Client: How does a nanobody grip a surface crowded with acidic side chains, which repel other acids and are costly to bury without partners? The site is on a bacterial diaminobutyrate--2-oxoglutarate transaminase.

The target: MAAGLATLRFIKEQELPERARLLGERLQHRLDALADRQDCIGDVRGLGLMVGVEIVDGREQPDRLGHIPASPRLAAQIQQECLKCGLILEVGGRHSSVIRFLPPLIITEEQVDEIIDRFSEAVQAAREALSC

The starting nanobody: QVQLQESGGGLVQAGGSLRLSCAASGYIGSRQAFGWYRQAPGKEREFVAAILPAGSTNYADSVKGRFTISRDNAKNTVYLQMNSLKPEDTAVYYCAALKGGFSPAAYWGQGTQVTVSS

Structure prediction before any mutation:
Amino acid sequence: MAAGLATLRFIKEQELPERARLLGERLQHRLDALADRQDCIGDVRGLGLMVGVEIVDGREQPDRLGHIPASPRLAAQIQQECLKCGLILEVGGRHSSVIRFLPPLIITEEQVDEIIDRFSEAVQAAREALSC
Amino acid sequence: QVQLQESGGGLVQAGGSLRLSCAASGYIGSRQAFGWYRQAPGKEREFVAAILPAGSTNYADSVKGRFTISRDNAKNTVYLQMNSLKPEDTAVYYCAALKGGFSPAAYWGQGTQVTVSS
């Protein structure tokens, strides 16, 4: 009895990391697709459902090391636009320009897609508010 | 990792044109930004041009109107069309895979020599 219960708990605990990995890959894939259409989205990186998106100023020249400058002002505006549509995201990282997605482990694929749809709208709204 | 190989350099008379190519291979996401840099003898490497994933471009003031960066995603190749060349454009030209704050450094090619004679 005890060995069987420990085995079931072990299997269940391992399912959570695999679920986080698969949903995190979906989230990153959708963010990469958005980056193809929005030059203010720089690096996208993650581990499971912990995904960070760097916001950059594509209008500024890259530095001598080949880094595109961070845009903390635009990152903050994106966070504000996300809040208007009910999406709460953390801004942090170097230069306060990294938007962090930390969705709960019980999230569905449809909810991942909805988060990205709202984020995409917020990015567009933020760009319109600050530059054009 | 991204691997970059430049080509198309050479000797050209002032007022002439060259087109540099940068073949990119390895892990290349659709969101990779690229740039061209150059380094003249005894000088620091300087920015020339950049092209971002959605097509935004940026140029150093010294080359605006003369140089054009472009990309062909089907061939994973970045180009630098250099027109109205001047002797001060003489340098080794480097292709770079540009990075943001998550990466410690950009990836660089080996460089291609451009020499503009008067």

Consultant: The site spans a helix bearing D32 and D36, strands bearing D43 and E54, and a loop around P62 and I68. Numbering is sequential along each chain, not an antibody scheme. All structures and binding changes here are a model's predictions, not measurements.

Client: Take the start as the incumbent. What does A105Q do in CDR3?

Consultant: It is predicted to leave binding about the same. Alanine only grazes target H67, and glutamine merely brushes L65 and H67 without finding a hydrogen bond. The incumbent stays.

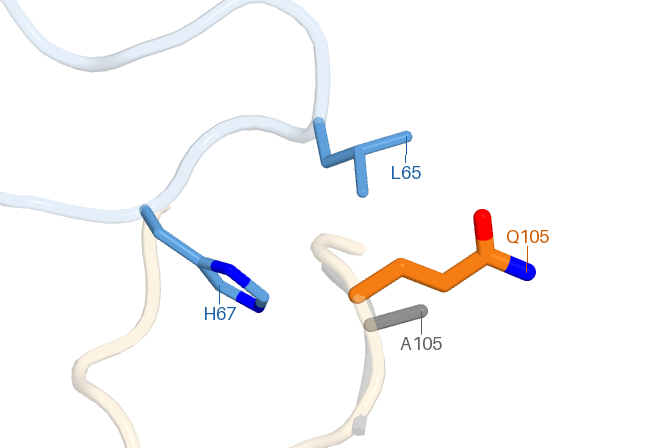
A105Q beside target L65 and H67, with the old side chain gray, the new one orange and target residues blue. These views use one predicted model apiece and draw its polar contacts as dashes; a bond that most other predictions lack is treated as absent in the text.

Client: And S30T in CDR1?

Consultant: Predicted binding is essentially unchanged. Either hydroxyl hydrogen-bonds to target D36, so the extra methyl seems to add little, while binder R31 loses touch with target A35. Serine stays.

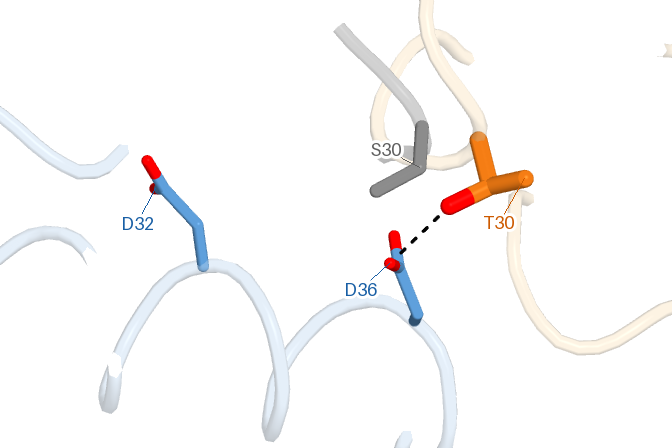
S30T with target D32 and D36.

Client: What about K99L+G101N in CDR3?

Consultant: The pair is predicted to impair binding. In the incumbent, K99 pairs backbone to backbone with target G66 and I68, and G101's backbone bonds to target E54 and R94. The variant has no reliable placement, so contacts cannot explain the loss. Neither swap is kept.

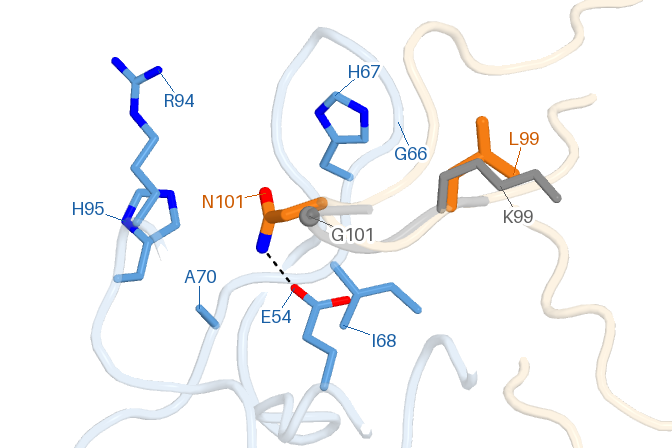
K99L+G101N near target E54, G66, I68 and R94.

Client: How does L52S+K99Q fare?

Consultant: It too is predicted to impair binding, and its position on the target is uncertain. Serine shortens the CDR2 leucine that rests against target D39 and G58, while glutamine removes a positive charge facing an acidic site. Either could matter; the incumbent stands.

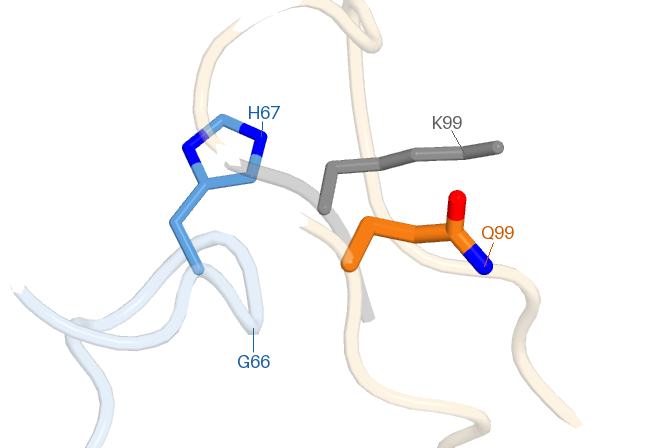
K99Q with target G66 and H67.

Client: What does G100S do in CDR3?

Consultant: This swap is predicted to improve binding. Glycine offers only a backbone bond to target D43. Serine hydrogen-bonds to the backbone of target G42 and nestles against G42 and I68, suggesting room for a small polar group. Elsewhere, binder R31 gains a salt bridge to D43, though its backbone bond to D36 goes. This becomes the incumbent.

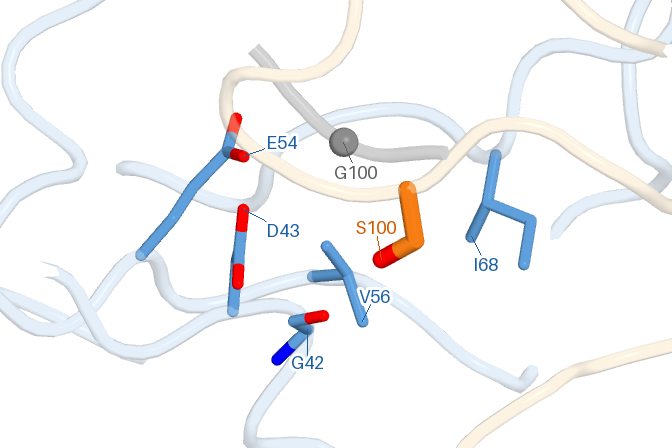
G100S among target G42, D43, E54 and I68.

Client: What about L52D+S100G?

Consultant: That is predicted to impair binding severely, with no trustworthy pose. Reverting to glycine gives up serine's contacts, and aspartate puts an acid where leucine meets target D39. Since the start manages with glycine, I suspect repulsion and lost packing at 52 add to the damage. Both are dropped.

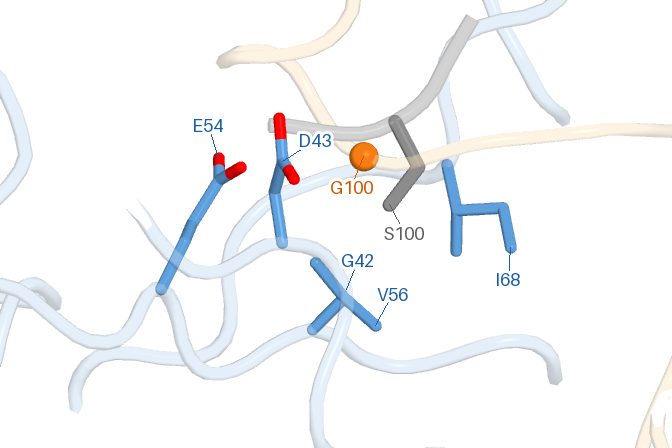
S100G among target G42, D43, E54 and I68.

Client: And R31Q+P53R, across CDR1 and CDR2?

Consultant: Together they are predicted to improve binding. Position 31 surrenders salt bridges to target D32 and D43, but glutamine lies against D36 and hydrogen-bonds to it. Proline 53 hardly reaches target D39, whereas arginine forms salt bridges with D32 and D36, leans on A35 and bonds to D39 through its backbone. The positive charge may be better placed at 53, though neither swap is isolated. Both join the incumbent.

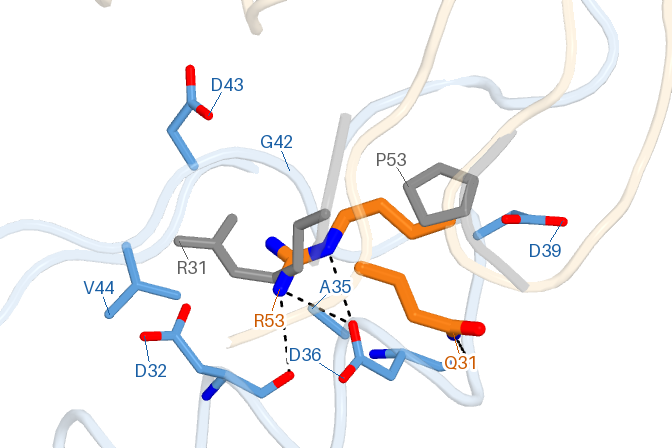
R31Q+P53R with target D32, A35, D36, D39 and D43.

Client: What happens with A50F+F102N?

Consultant: The pair is predicted to impair binding greatly. In CDR2, F50 keeps alanine's contact with target P62 and adds G58. In CDR3, the F102 ring lies across target D43, R45, E54 and V98; asparagine retains only E54 of these, while hydrogen-bonding to E54, S97 and the R94 backbone. Polar bonds may be poor compensation for that broad packing, but bulk at 50 could also hurt. Neither is kept.

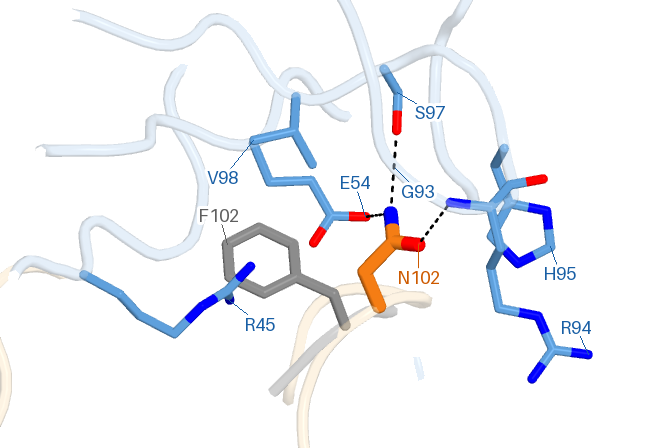
F102N with target R45, E54, R94, S97 and V98.

Client: And K99Q+G101S?

Consultant: It is predicted to impair binding. Q99 preserves the backbone pairing with target G66 and I68, serine bonds to target E54 in place of glycine's backbone, and binder F102 loses a backbone bond to target R45. These modest shifts give no clear explanation, though the lost charge may count. The incumbent holds.

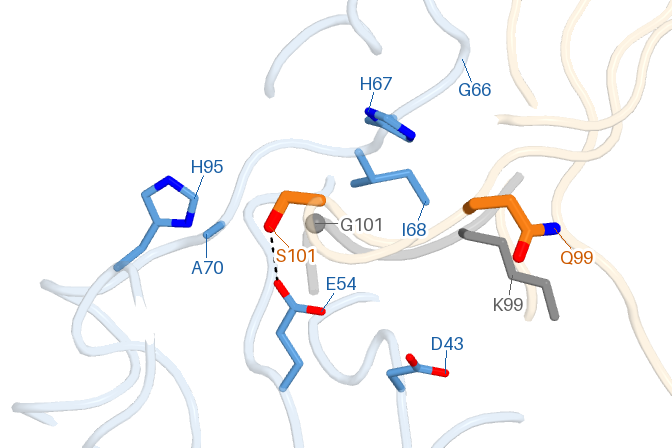
K99Q+G101S with target E54, G66 and I68.

Client: What about G29Y+N58K+G101H, one swap in each CDR?

Consultant: The trio is predicted to improve binding. G29 has no steady contact, while tyrosine rests against target D32 and D43 and hydrogen-bonds to D43. Binder N58 only skims the target loop, while lysine bonds to the backbone of target G58 and lies along R59. H101 keeps the backbone bond to target E54 and adds contact with H67 and H95. Each appears to reach unused surface, so credit cannot be divided. All three enter the incumbent.

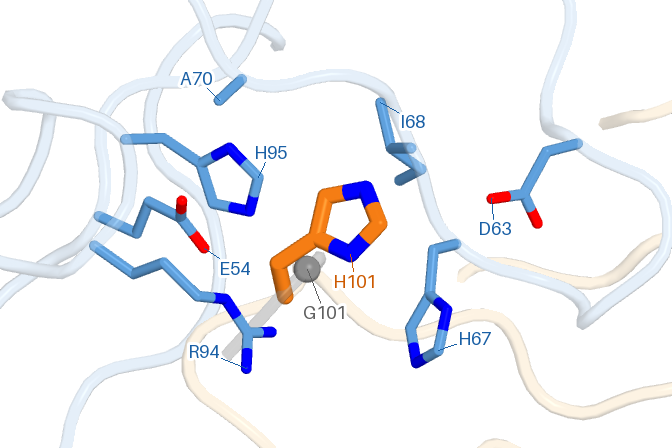
G101H with target E54, H67 and H95.

Client: How does L98S+S100Q+F102Y do in CDR3?

Consultant: It is predicted to impair binding sharply, and no dependable pose emerges. In the incumbent, L98 sits against target P62, G66 and I68, S100 now hydrogen-bonds to D43 and E54, and F102 covers R45, G52, E54 and V98. Shrinking the first may leave a gap, and enlarging the others may cause crowding. None is kept.

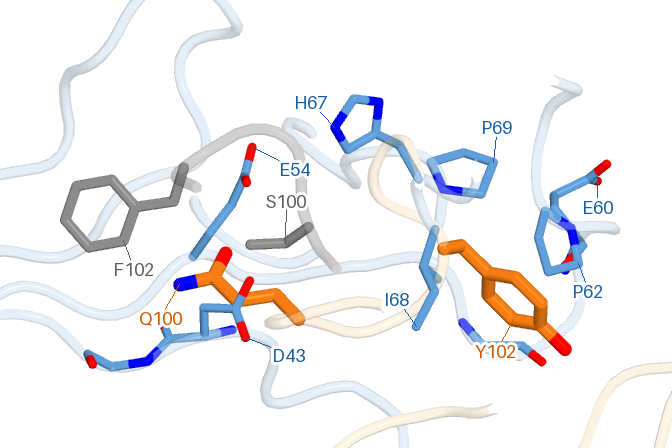
S100Q and F102Y, laid onto the earlier design's pose, near target D43, E54 and I68.

Client: And Y29W+L52S+F102L?

Consultant: This set is predicted to impair binding heavily, again without a settled placement. Tryptophan lacks the tyrosine hydroxyl suited to target D43, serine has less reach than the leucine touching D39, G58 and I68, and L102 lacks a flat ring to lay over V98. Any could contribute; the incumbent remains.

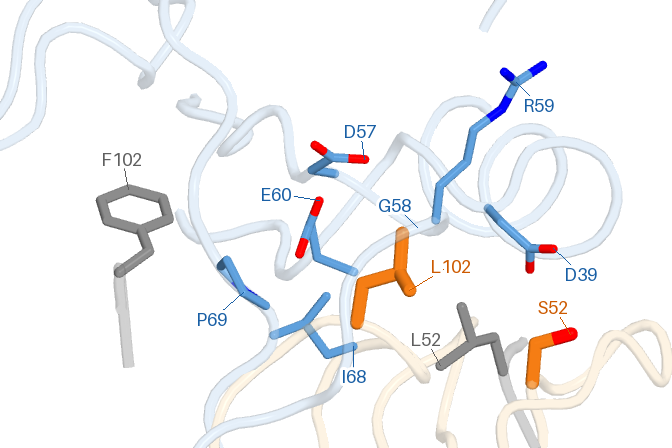
L52S and F102L, laid onto the earlier design's pose, with target D39, G58 and I68.

Client: What does R53Q+K58W do in CDR2?

Consultant: It is predicted to impair binding by a wide margin. Q53 still touches target A35 but forfeits the salt bridges to D32 and D36. W58 rests on target E60 and loses lysine's bond to the G58 backbone. Binder Y29 also loses its bond to target D43, although K99 gains a salt bridge there. Removing two positive charges plausibly hurts on this acidic surface. Both swaps are discarded.

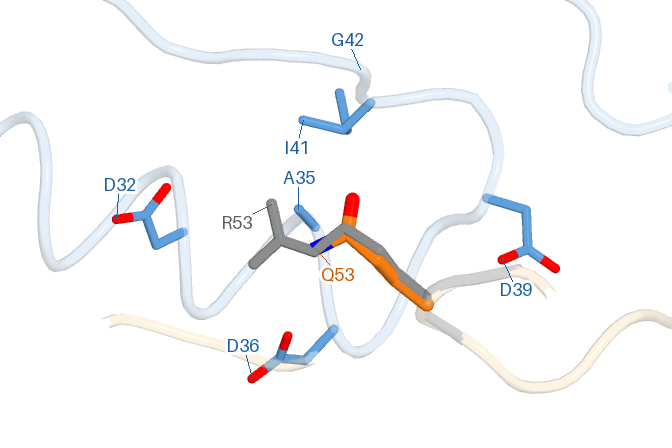
R53Q with target D32, A35, D36 and D39.

Client: What about K99E+H101A?

Consultant: These are predicted to impair binding substantially. E99 keeps the backbone pairing but brings a negative charge close to target D43. Alanine only grazes target E54, H67 and H95, where histidine makes firm contact. Repulsion and lost packing probably combine, and the incumbent stays.

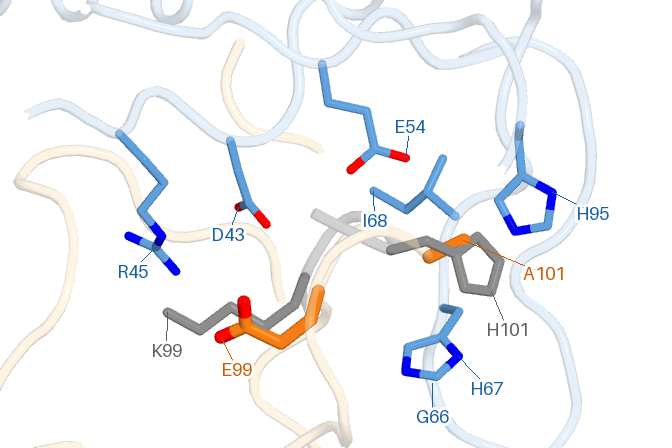
K99E+H101A with target D43, E54, H67 and H95.

Client: And L52I?

Consultant: Even this isomer is predicted to impair binding strongly. Leucine reaches target D39, G58 and I68; isoleucine keeps only D39, and binder A54 loses its backbone bond to that residue. Branching nearer the backbone seems to spoil the fit, so shape matters as well as hydrophobicity. Leucine stays.

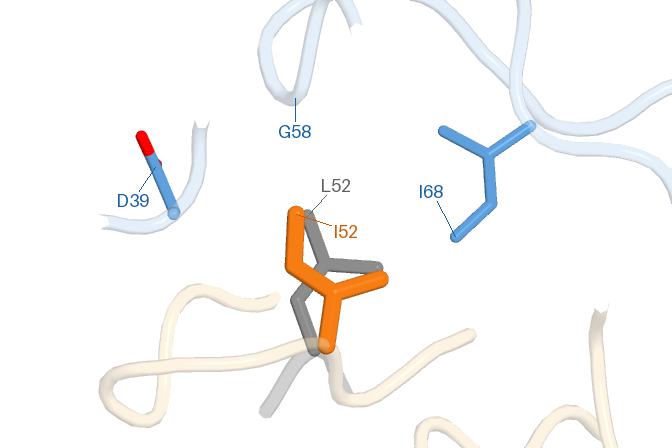
L52I with target D39, G58 and I68.

Client: Which design comes out best?

Consultant: The one carrying G29Y+R31Q+P53R+N58K+G100S+G101H. It is predicted to improve binding greatly over the start, with a confidently modelled interface.

Its sequence: QVQLQESGGGLVQAGGSLRLSCAASGYIYSQQAFGWYRQAPGKEREFVAAILRAGSTKYADSVKGRFTISRDNAKNTVYLQMNSLKPEDTAVYYCAALKSHFSPAAYWGQGTQVTVSS

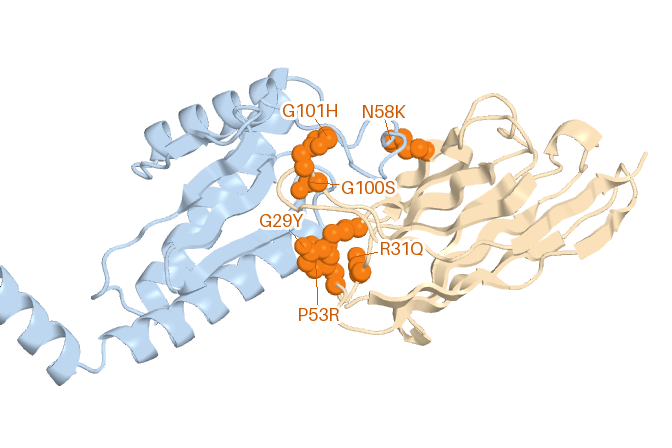
The final complex, with the target pale blue, the binder pale orange and side chains that differ from the start as orange spheres.

Client: So what does this target want from a binder?

Consultant: The predictions favor positive charge and hydrogen-bond donors facing its acids: arginine at binder 53 for target D32 and D36, serine or threonine at 30 and glutamine at 31 for D36, tyrosine at 29 for D43, and a small serine at 100 for D43 and E54. Lysine at 58 suits the target loop's backbone.

They also favor closely fitted packing: leucine at 52 and 98 around target I68, histidine at 101 against H67 and H95, and phenylalanine at 102 over G52 and V98. Binder K99 pairs with the loop's backbone, and framework Y37, E44, F47 and W108 hold the target stretch from Q61 to L65.

Avoid acids at 52 or 99, stripping positive charges, and replacing F102 or reshaping L52. The evidence is firmest for S100 and L52, each changed alone; most other preferences are inferred from combined swaps.